Nanobody design against a Rodentolepis nana 14-3-3 domain-containing protein

The site on this 14-3-3 domain-containing protein from Rodentolepis nana posed a problem of mixed chemistry. Its helices set aromatic and aliphatic side chains beside amides and acids, so a nanobody had to cover greasy surface without stranding polar groups. All structures and outcomes here came from computer prediction, not from an assay.

Target sequence: MRYQSEVDTTNEEFKEKAREAYNEASSVASEVLSATNPVRLGLALNHSVFLYEIADDHKAACDMAHATLQEAVANLSETKKEGQPEVCIILQLLRDNLSIWSTDSVEDE

Starting nanobody: DVQLVESGGGSVQAGGSLRLSCAASGKTFLISTMGWFRQAPGKEREGVAAGFPFVGAFYYADSVKGRFTVSLDNAENTVYLQMNSLKPEDTALYYCAAKPPGRFLGIHRDDADYWGQGTQVTVSS

Folding the sequences together gives this model.
Amino acid sequence: MRYQSEVDTTNEEFKEKAREAYNEASSVASEVLSATNPVRLGLALNHSVFLYEIADDHKAACDMAHATLQEAVANLSETKKEGQPEVCIILQLLRDNLSIWSTDSVEDE
Amino acid sequence: DVQLVESGGGSVQAGGSLRLSCAASGKTFLISTMGWFRQAPGKEREGVAAGFPFVGAFYYADSVKGRFTVSLDNAENTVYLQMNSLKPEDTALYYCAAKPPGRFLGIHRDDADYWGQGTQVTVSS
């Protein structure tokens, strides 16, 4: 697959740029946004997908998704009114990813 | 639930530049990965650039690398495609496209969930 080989080379620069940007964005979001804020939740979900599918760091991806879900659920009763439909959608996506990722699949990058 | 609207297309002479815009509205938290795609007459649609708009990280097809650049306006939920050194073979209908969280949208004909209606770019020799 000649095209995938060329994309793989380009993807290495992309991976490093994305990794640095996600690390920075996630650090800021955890400092300034609540654990149930839809922007923070969406960022954590996207960051975990990057870790799983692009960076091939399955443990870090699962840890991030799990910690995000746990903290959000623990605080949901206090902020239940705020952004409730968006929050519920994002939390379900986190659960779905964790379910898919927990199945023992053949190494599948 | 998500609307993508492209603009900025037009006609330009070879060697010229254009900047396309992709404005997102609606439930934009459902956008995880995003890409620019194009379709020339009689050809299959192909990916031009793809990446993570939230963190501004993108990669490019070899045919446009070094000539096209994606940039963001976070305040406006808008992604731009700056196209420089345009060639007649860049003539196509250009689309922005996106996927929700869970799967990566790459340039190699991955299926996007949300598509704009496209904006025409015509490059004359």
């Amino acid at each position: 697959m000649r095209y995938q080989s060329e994309v793989d080379t380009t993807n290495e620069e992309f991976k490093e740029k994305a990794r640095e940007a996600y690390n920075e964005a996630s650090s800021v979001a955890s400092e300034v946004l609540s654990a149930t804020n839809p922007v923070r939740l969406g960022l954590a979900l996207n960051h975990s997908v990057f870790l799983y599918e692009i960076a091939d760091d399955h443990k870090a991806a699962c840890d991030m998704a799990h910690a995000t879900l746990q903290e959000a659920v623990a605080n949901l009763s206090e902020t239940k009114k705020e952004g409730q439909p968006e929050v519920c959608i994002i939390l379900q996506l986190l659960r779905d990813n964790l379910s898919i990722w927990s199945t023992d699949s053949v190494e599948d990058e | 639930d998500v609307q993508l609207v492209e603009s900025g297309g037009g006609s330009v002479q070879a060697g010229g530049s254009l900047r396309l815009s992709c404005a997102a509205s609606g439930k934009t938290f459902l956008i995880s990965t995003m890409g620019w795609f194009r379709q020339a007459p009689g050809k299959e649609r192909e990916g031009v650039a793809a990446g993570f708009p939230f963190v501004g990280a993108f990669y490019y097809a070899d045919s446009v690398k070094g000539r096209f650049t994606v940039s963001l306006d976070n305040a406006e939920n808008t992604v731009y495609l700056q196209m420089n050194s345009l060639k007649p073979e860049d003539t196509a209908l250009y689309y922005c496209a996106a996927k929700p969280p869970g799967r990566f949208l790459g340039i190699h004909r991955d299926d996007a969930d949300y598509w704009g209606q496209g904006t025409q770019v015509t490059v004359s020799s």

Numbering runs sequentially along each chain and follows no antibody scheme. All mutations were in the binder, and each design was built on and compared with the current lead, initially the starting nanobody.

1. Arg103→Gly and Phe104→Tyr in CDR3 lowered predicted affinity. Arg103 had formed a salt bridge with target Glu53, while Phe104 had packed against target Phe14 and Ile54 and hydrogen-bonded to Glu53 through its backbone. The mutant could not be placed reliably, and the cost of the lost charge could not be separated from that of the added hydroxyl.

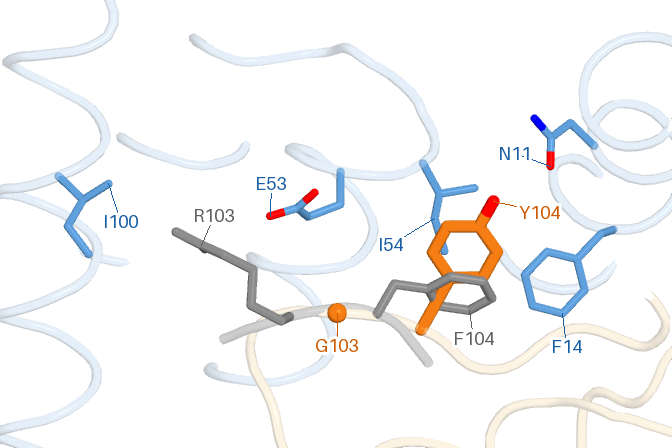
Arg103→Gly and Phe104→Tyr with target Phe14, Glu53 and Ile54; in close-ups, old side chains are gray, new ones orange and target residues blue. Throughout, dashed lines are the polar contacts of just the one model drawn; some don't hold up in repeat predictions, and the text doesn't count them.

2. Val55→Ile with Phe58→Ser, both in CDR2, ranked lower. Val55 had rested on target Ala21 and Tyr22, whereas Phe58 had only grazed target Phe14. Crowding at 55 or loss of the ring at 58 might have been responsible, but no dependable pose emerged.

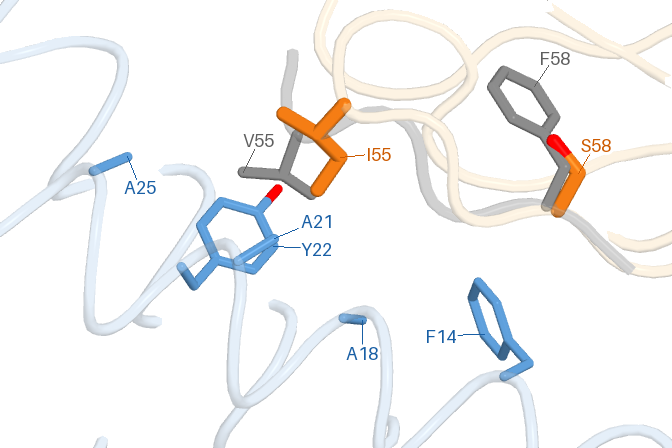
Val55→Ile and Phe58→Ser laid onto the earlier pose, with target Phe14, Ala21 and Tyr22.

3. Phe52→His in CDR2 and Ile107→Gly in CDR3 underperformed in silico, leaving the binding mode uncertain. Phe52 had sat among target Phe14, Tyr22, Phe50 and Ile54, a hydrophobic cluster that may suit a polar imidazole poorly. Ile107 had no steady target contact, though glycine could have loosened its loop.

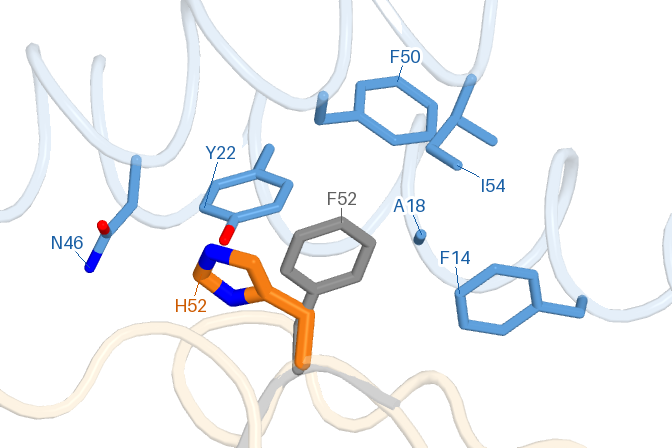
Phe52→His laid onto the earlier pose, with target Phe14, Tyr22, Phe50 and Ile54.

4. Phe52→Leu alone was predicted to be damaging, and no trustworthy complex resulted. Leucine kept the position hydrophobic, suggesting that the target's aromatic cluster also called for the size or flat face of a ring.

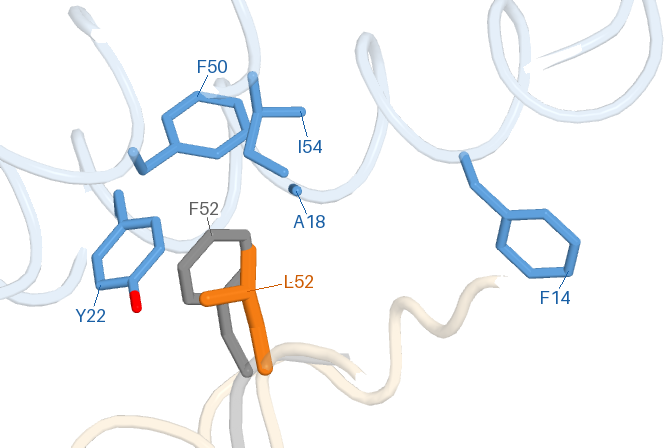
Phe52→Leu with target Phe14, Tyr22, Phe50 and Ile54.

5. With Phe29→Met in CDR1 and Phe58→Trp in CDR2, predicted affinity fell. Phe29 had lain against target Glu86, Ile89 and Ile90, which flexible methionine might cover less well, and tryptophan added bulk at a marginal contact with target Phe14. The pose was too uncertain to support either explanation.

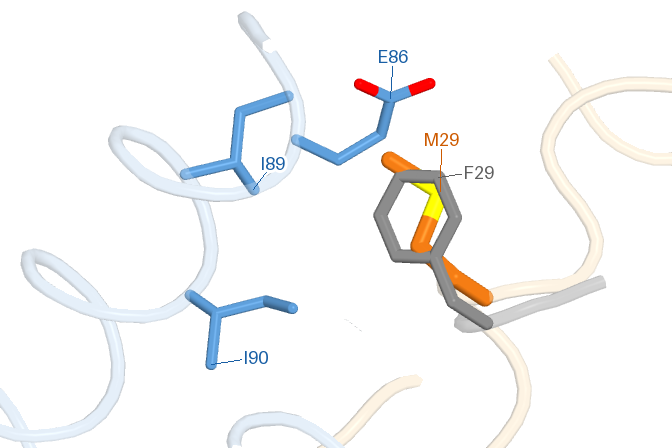
Phe29→Met with target Glu86, Ile89 and Ile90.

6. Val55→Phe plus Gly102→Asn in CDR3 ranked lower, without a reliable pose. Gly102 had merely brushed target Val49, Glu53 and Asn97. As in design 2, a larger residue at 55 may have fitted badly against target Ala21 and Tyr22, but neither design isolated that change.

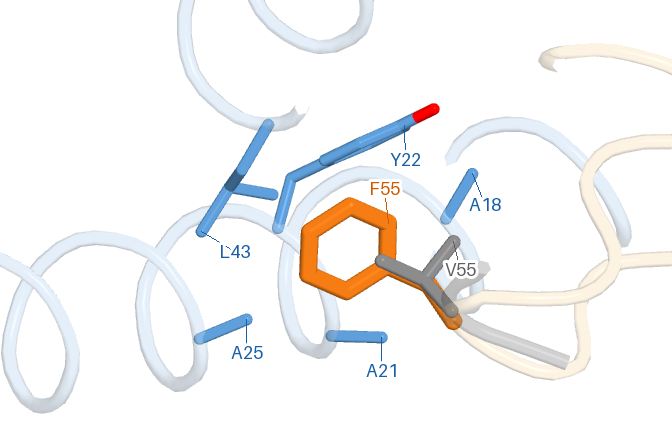
Val55→Phe laid onto the earlier pose, with target Ala21, Tyr22 and Ala25.

7. Phe54→Ile and Ala57→Val in CDR2 outperformed the current lead in silico. Phe54 had contacted target Val39 and Leu43; isoleucine kept Leu43 and exchanged Val39 for Tyr22 and Asn46. Valine at 57 retained target Phe14 and Ala18 and also reached Lys17. The branched pair plausibly fitted the helices more closely, although Arg103 lost its salt bridge and binder His108 left target Tyr3. Both mutations were carried forward.

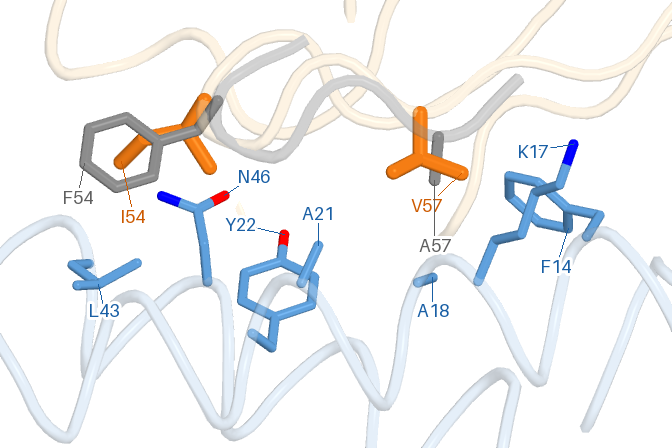
Phe54→Ile and Ala57→Val with target Phe14, Lys17, Ala18, Tyr22, Leu43 and Asn46.

8. Phe52→Trp ranked far lower. Phenylalanine had been enclosed by target Phe14, Ala18, Tyr22, Phe50 and Ile54, and the mutant had no credible placement. The larger indole may have lacked room with the surrounding binder residues as they stood.

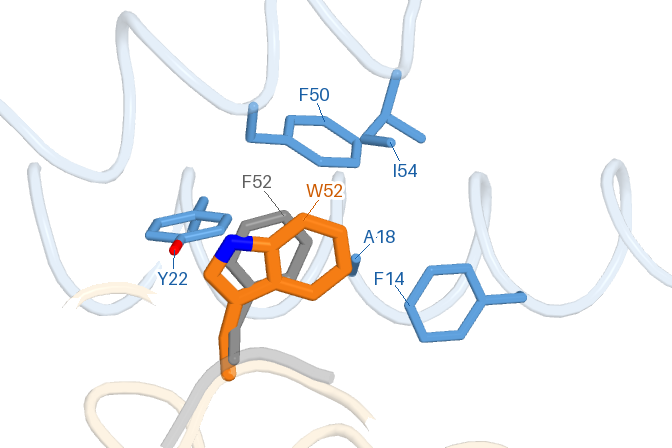
Phe52→Trp with target Phe14, Ala18, Tyr22, Phe50 and Ile54.

9. Phe104→Tyr was predicted to be tolerated, ranking about level with the current lead. The ring kept target Ile54 but traded Val7 and Phe14 for Glu53, perhaps because its hydroxyl preferred more polar surroundings. The mutation was not kept.

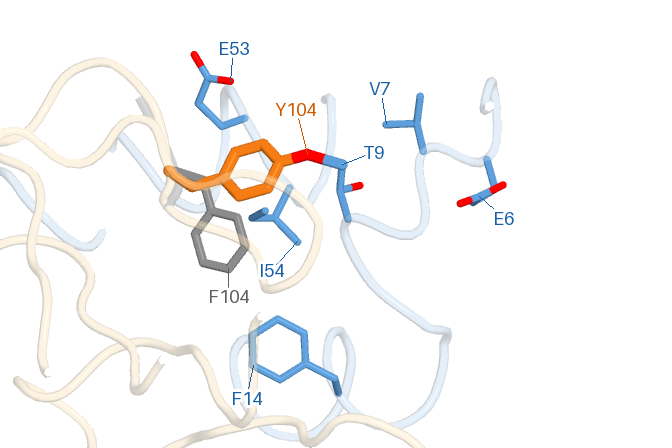
Phe104→Tyr with target Val7, Phe14, Glu53 and Ile54.

10. Gly51→His in CDR2 sharply reduced predicted affinity. Gly51 had made only slight contact with target Phe14, and the mutant's pose was unresolved. A bulky side chain here may have disturbed the loop that presents binder Phe52.

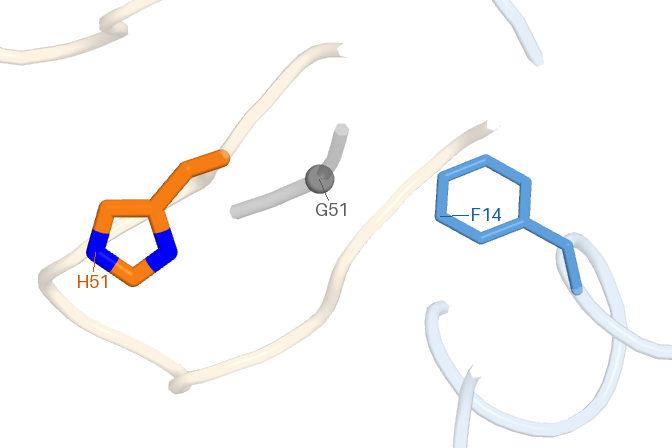
Gly51→His with target Phe14.

11. Ser32→Gly in CDR1, with Phe52→Trp and Tyr59→Gln in CDR2, ranked higher. Trp52 kept the old ring's contacts, added packing against target Asn46 and hydrogen-bonded to target Tyr22. Gly32 gave up serine's hydrogen bond to Asn46 and scarcely touched it. Gln59 kept target Phe14 but lost Val7, and the Arg103 salt bridge returned. Given design 8, tryptophan apparently needed one or both companions; removing the serine may have freed space beside Asn46. This became the current lead.

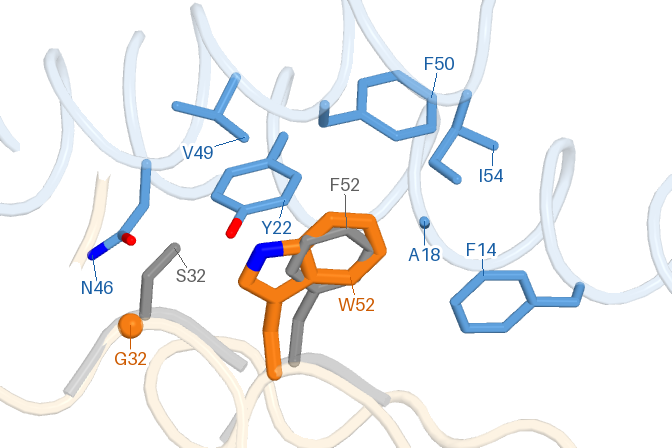
Phe52→Trp and Ser32→Gly with target Phe14, Tyr22, Asn46 and Phe50.

12. Arg103→Gly was predicted to be severely damaging. The salt bridge to target Glu53 disappeared, and glycine made no lasting contact in its place. The charge pair probably helped anchor CDR3 in this design.

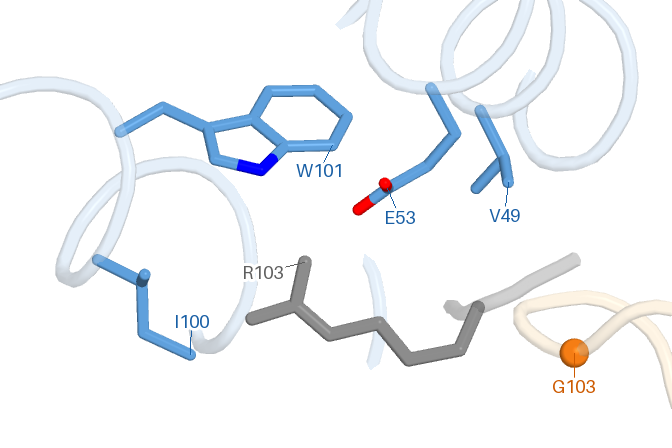
Arg103→Gly with target Val49, Glu53, Ile100 and Trp101.

13. Gly102→Lys raised predicted affinity. Like glycine, lysine touched target Val49, Glu53 and Asn97 only lightly, and it now skimmed Asp96 too. Nearby, Arg103 gained packing against Glu53, and Phe104 regained its backbone hydrogen bond to that residue. Lysine formed no salt bridge, so it may have helped by steadying the loop or complementing the nearby acids. The mutation joined the current lead.

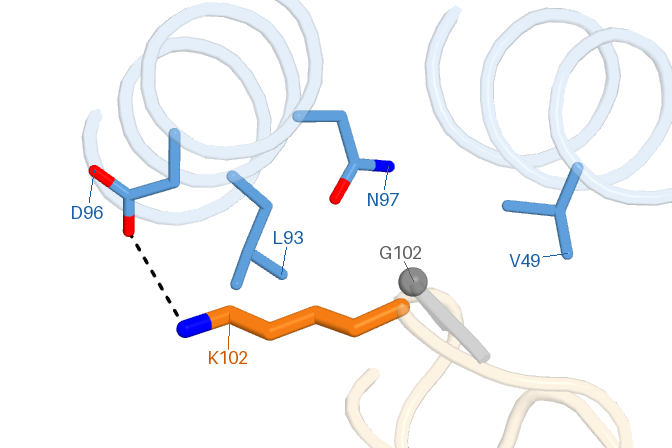
Gly102→Lys with target Val49, Leu93, Asp96 and Asn97.

14. Arg103→Gly, Phe104→Tyr and His108→Asn, all in CDR3, underperformed badly in silico. Gly103 replaced arginine's hold on target Glu53 with a backbone hydrogen bond to target Asn97. Tyr104 lay against Glu53, losing the backbone bond and target Phe14 and Ile54, while Asn108 lost histidine's faint contact with target Thr9. The binder shifted, and Trp52 lost its Tyr22 hydrogen bond and Asn46 packing, so the disruption reached CDR2.

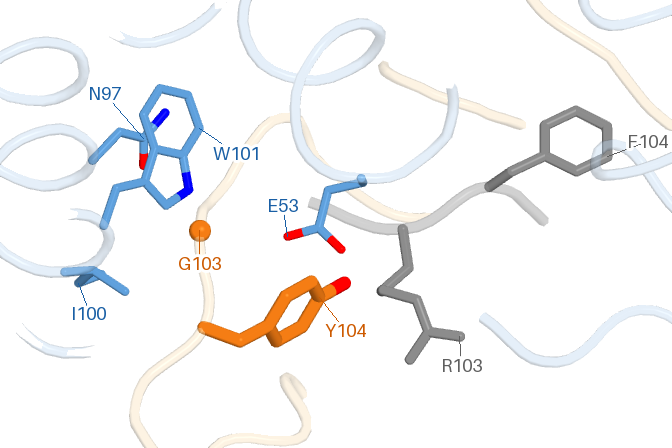
Arg103→Gly and Phe104→Tyr with target Glu53 and Asn97, the old binder laid onto the new pose.

15. Phe104→Tyr alone ranked far lower. Tyrosine kept the backbone bond to target Glu53 but packed there instead of against Phe14 and Ile54. The pose moved: binder Pro101 gained target Asn46, Trp52 lost it, and Arg103 lost both packing and salt bridge with Glu53. The similar move toward Glu53 in design 9 may have been harmless because that lead had no such salt bridge to lose.

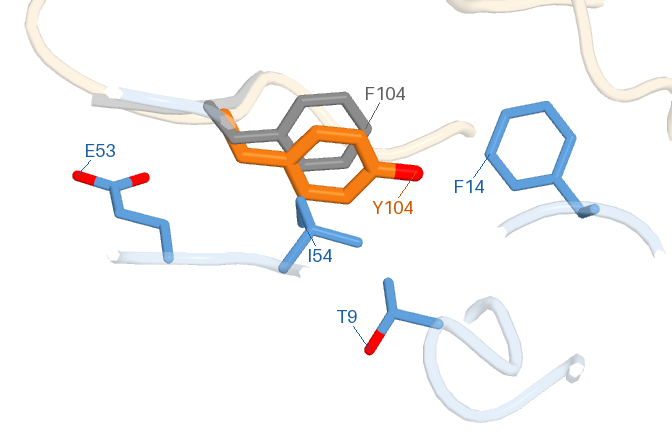
Phe104→Tyr with target Thr9, Phe14, Glu53 and Ile54.

16. For Arg103→Gly alone, predicted affinity was much lower. Arginine's packing and salt bridge gave way to glancing contacts with target Val49 and Glu53, the binder shifted, and Trp52 came away from target Asn46. Neighbouring Lys102 evidently could not substitute for the arginine.

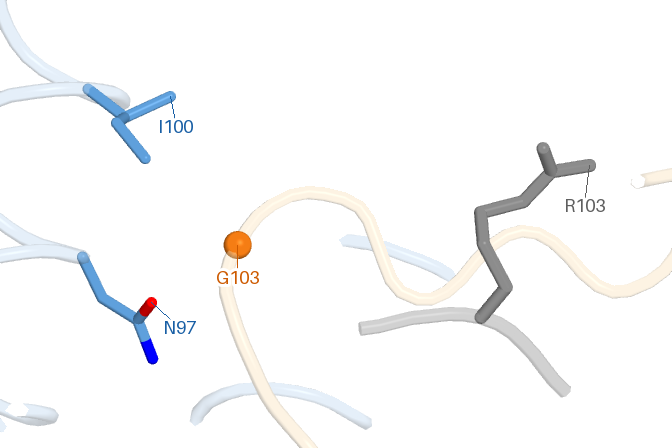
Arg103→Gly with target Asn97 and Ile100, the old binder laid onto the new pose.

Design 13 was the best overall, ranking far higher than the start with a confidently predicted interface. It carried Ser32→Gly, Phe52→Trp, Phe54→Ile, Ala57→Val, Tyr59→Gln and Gly102→Lys.

Final nanobody: DVQLVESGGGSVQAGGSLRLSCAASGKTFLIGTMGWFRQAPGKEREGVAAGWPIVGVFQYADSVKGRFTVSLDNAENTVYLQMNSLKPEDTALYYCAAKPPKRFLGIHRDDADYWGQGTQVTVSS

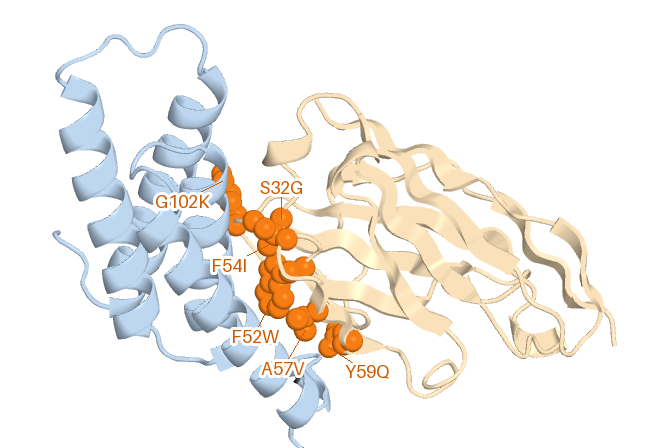
The final complex, with the target pale blue, the binder pale orange and side chains that differ from the start as orange spheres.

The predictions favored an aromatic residue at binder position 52, set among target Phe14, Tyr22, Phe50 and Ile54. Tryptophan added a hydrogen bond to Tyr22 but was favored only alongside Gly32 and Gln59. Branched aliphatic residues at binder 54, 55 and 57 covered the adjacent helical surface, including target Ala18, Ala21 and Leu43, and binder Phe29 covered target Glu86 and Ile89.

In CDR3, the predictions favored Arg103 paired with target Glu53, Phe104 against target Phe14 and Ile54, and lysine at 102, with Pro101 resting on target Leu45 and bonding through its backbone to Asn97. They disfavored histidine at 51, leucine at 52, glycine at 103 and, with the salt bridge in place, tyrosine at 104. Enlarging Val55 or replacing Phe29 also looked unfavorable, but was tested only alongside other mutations.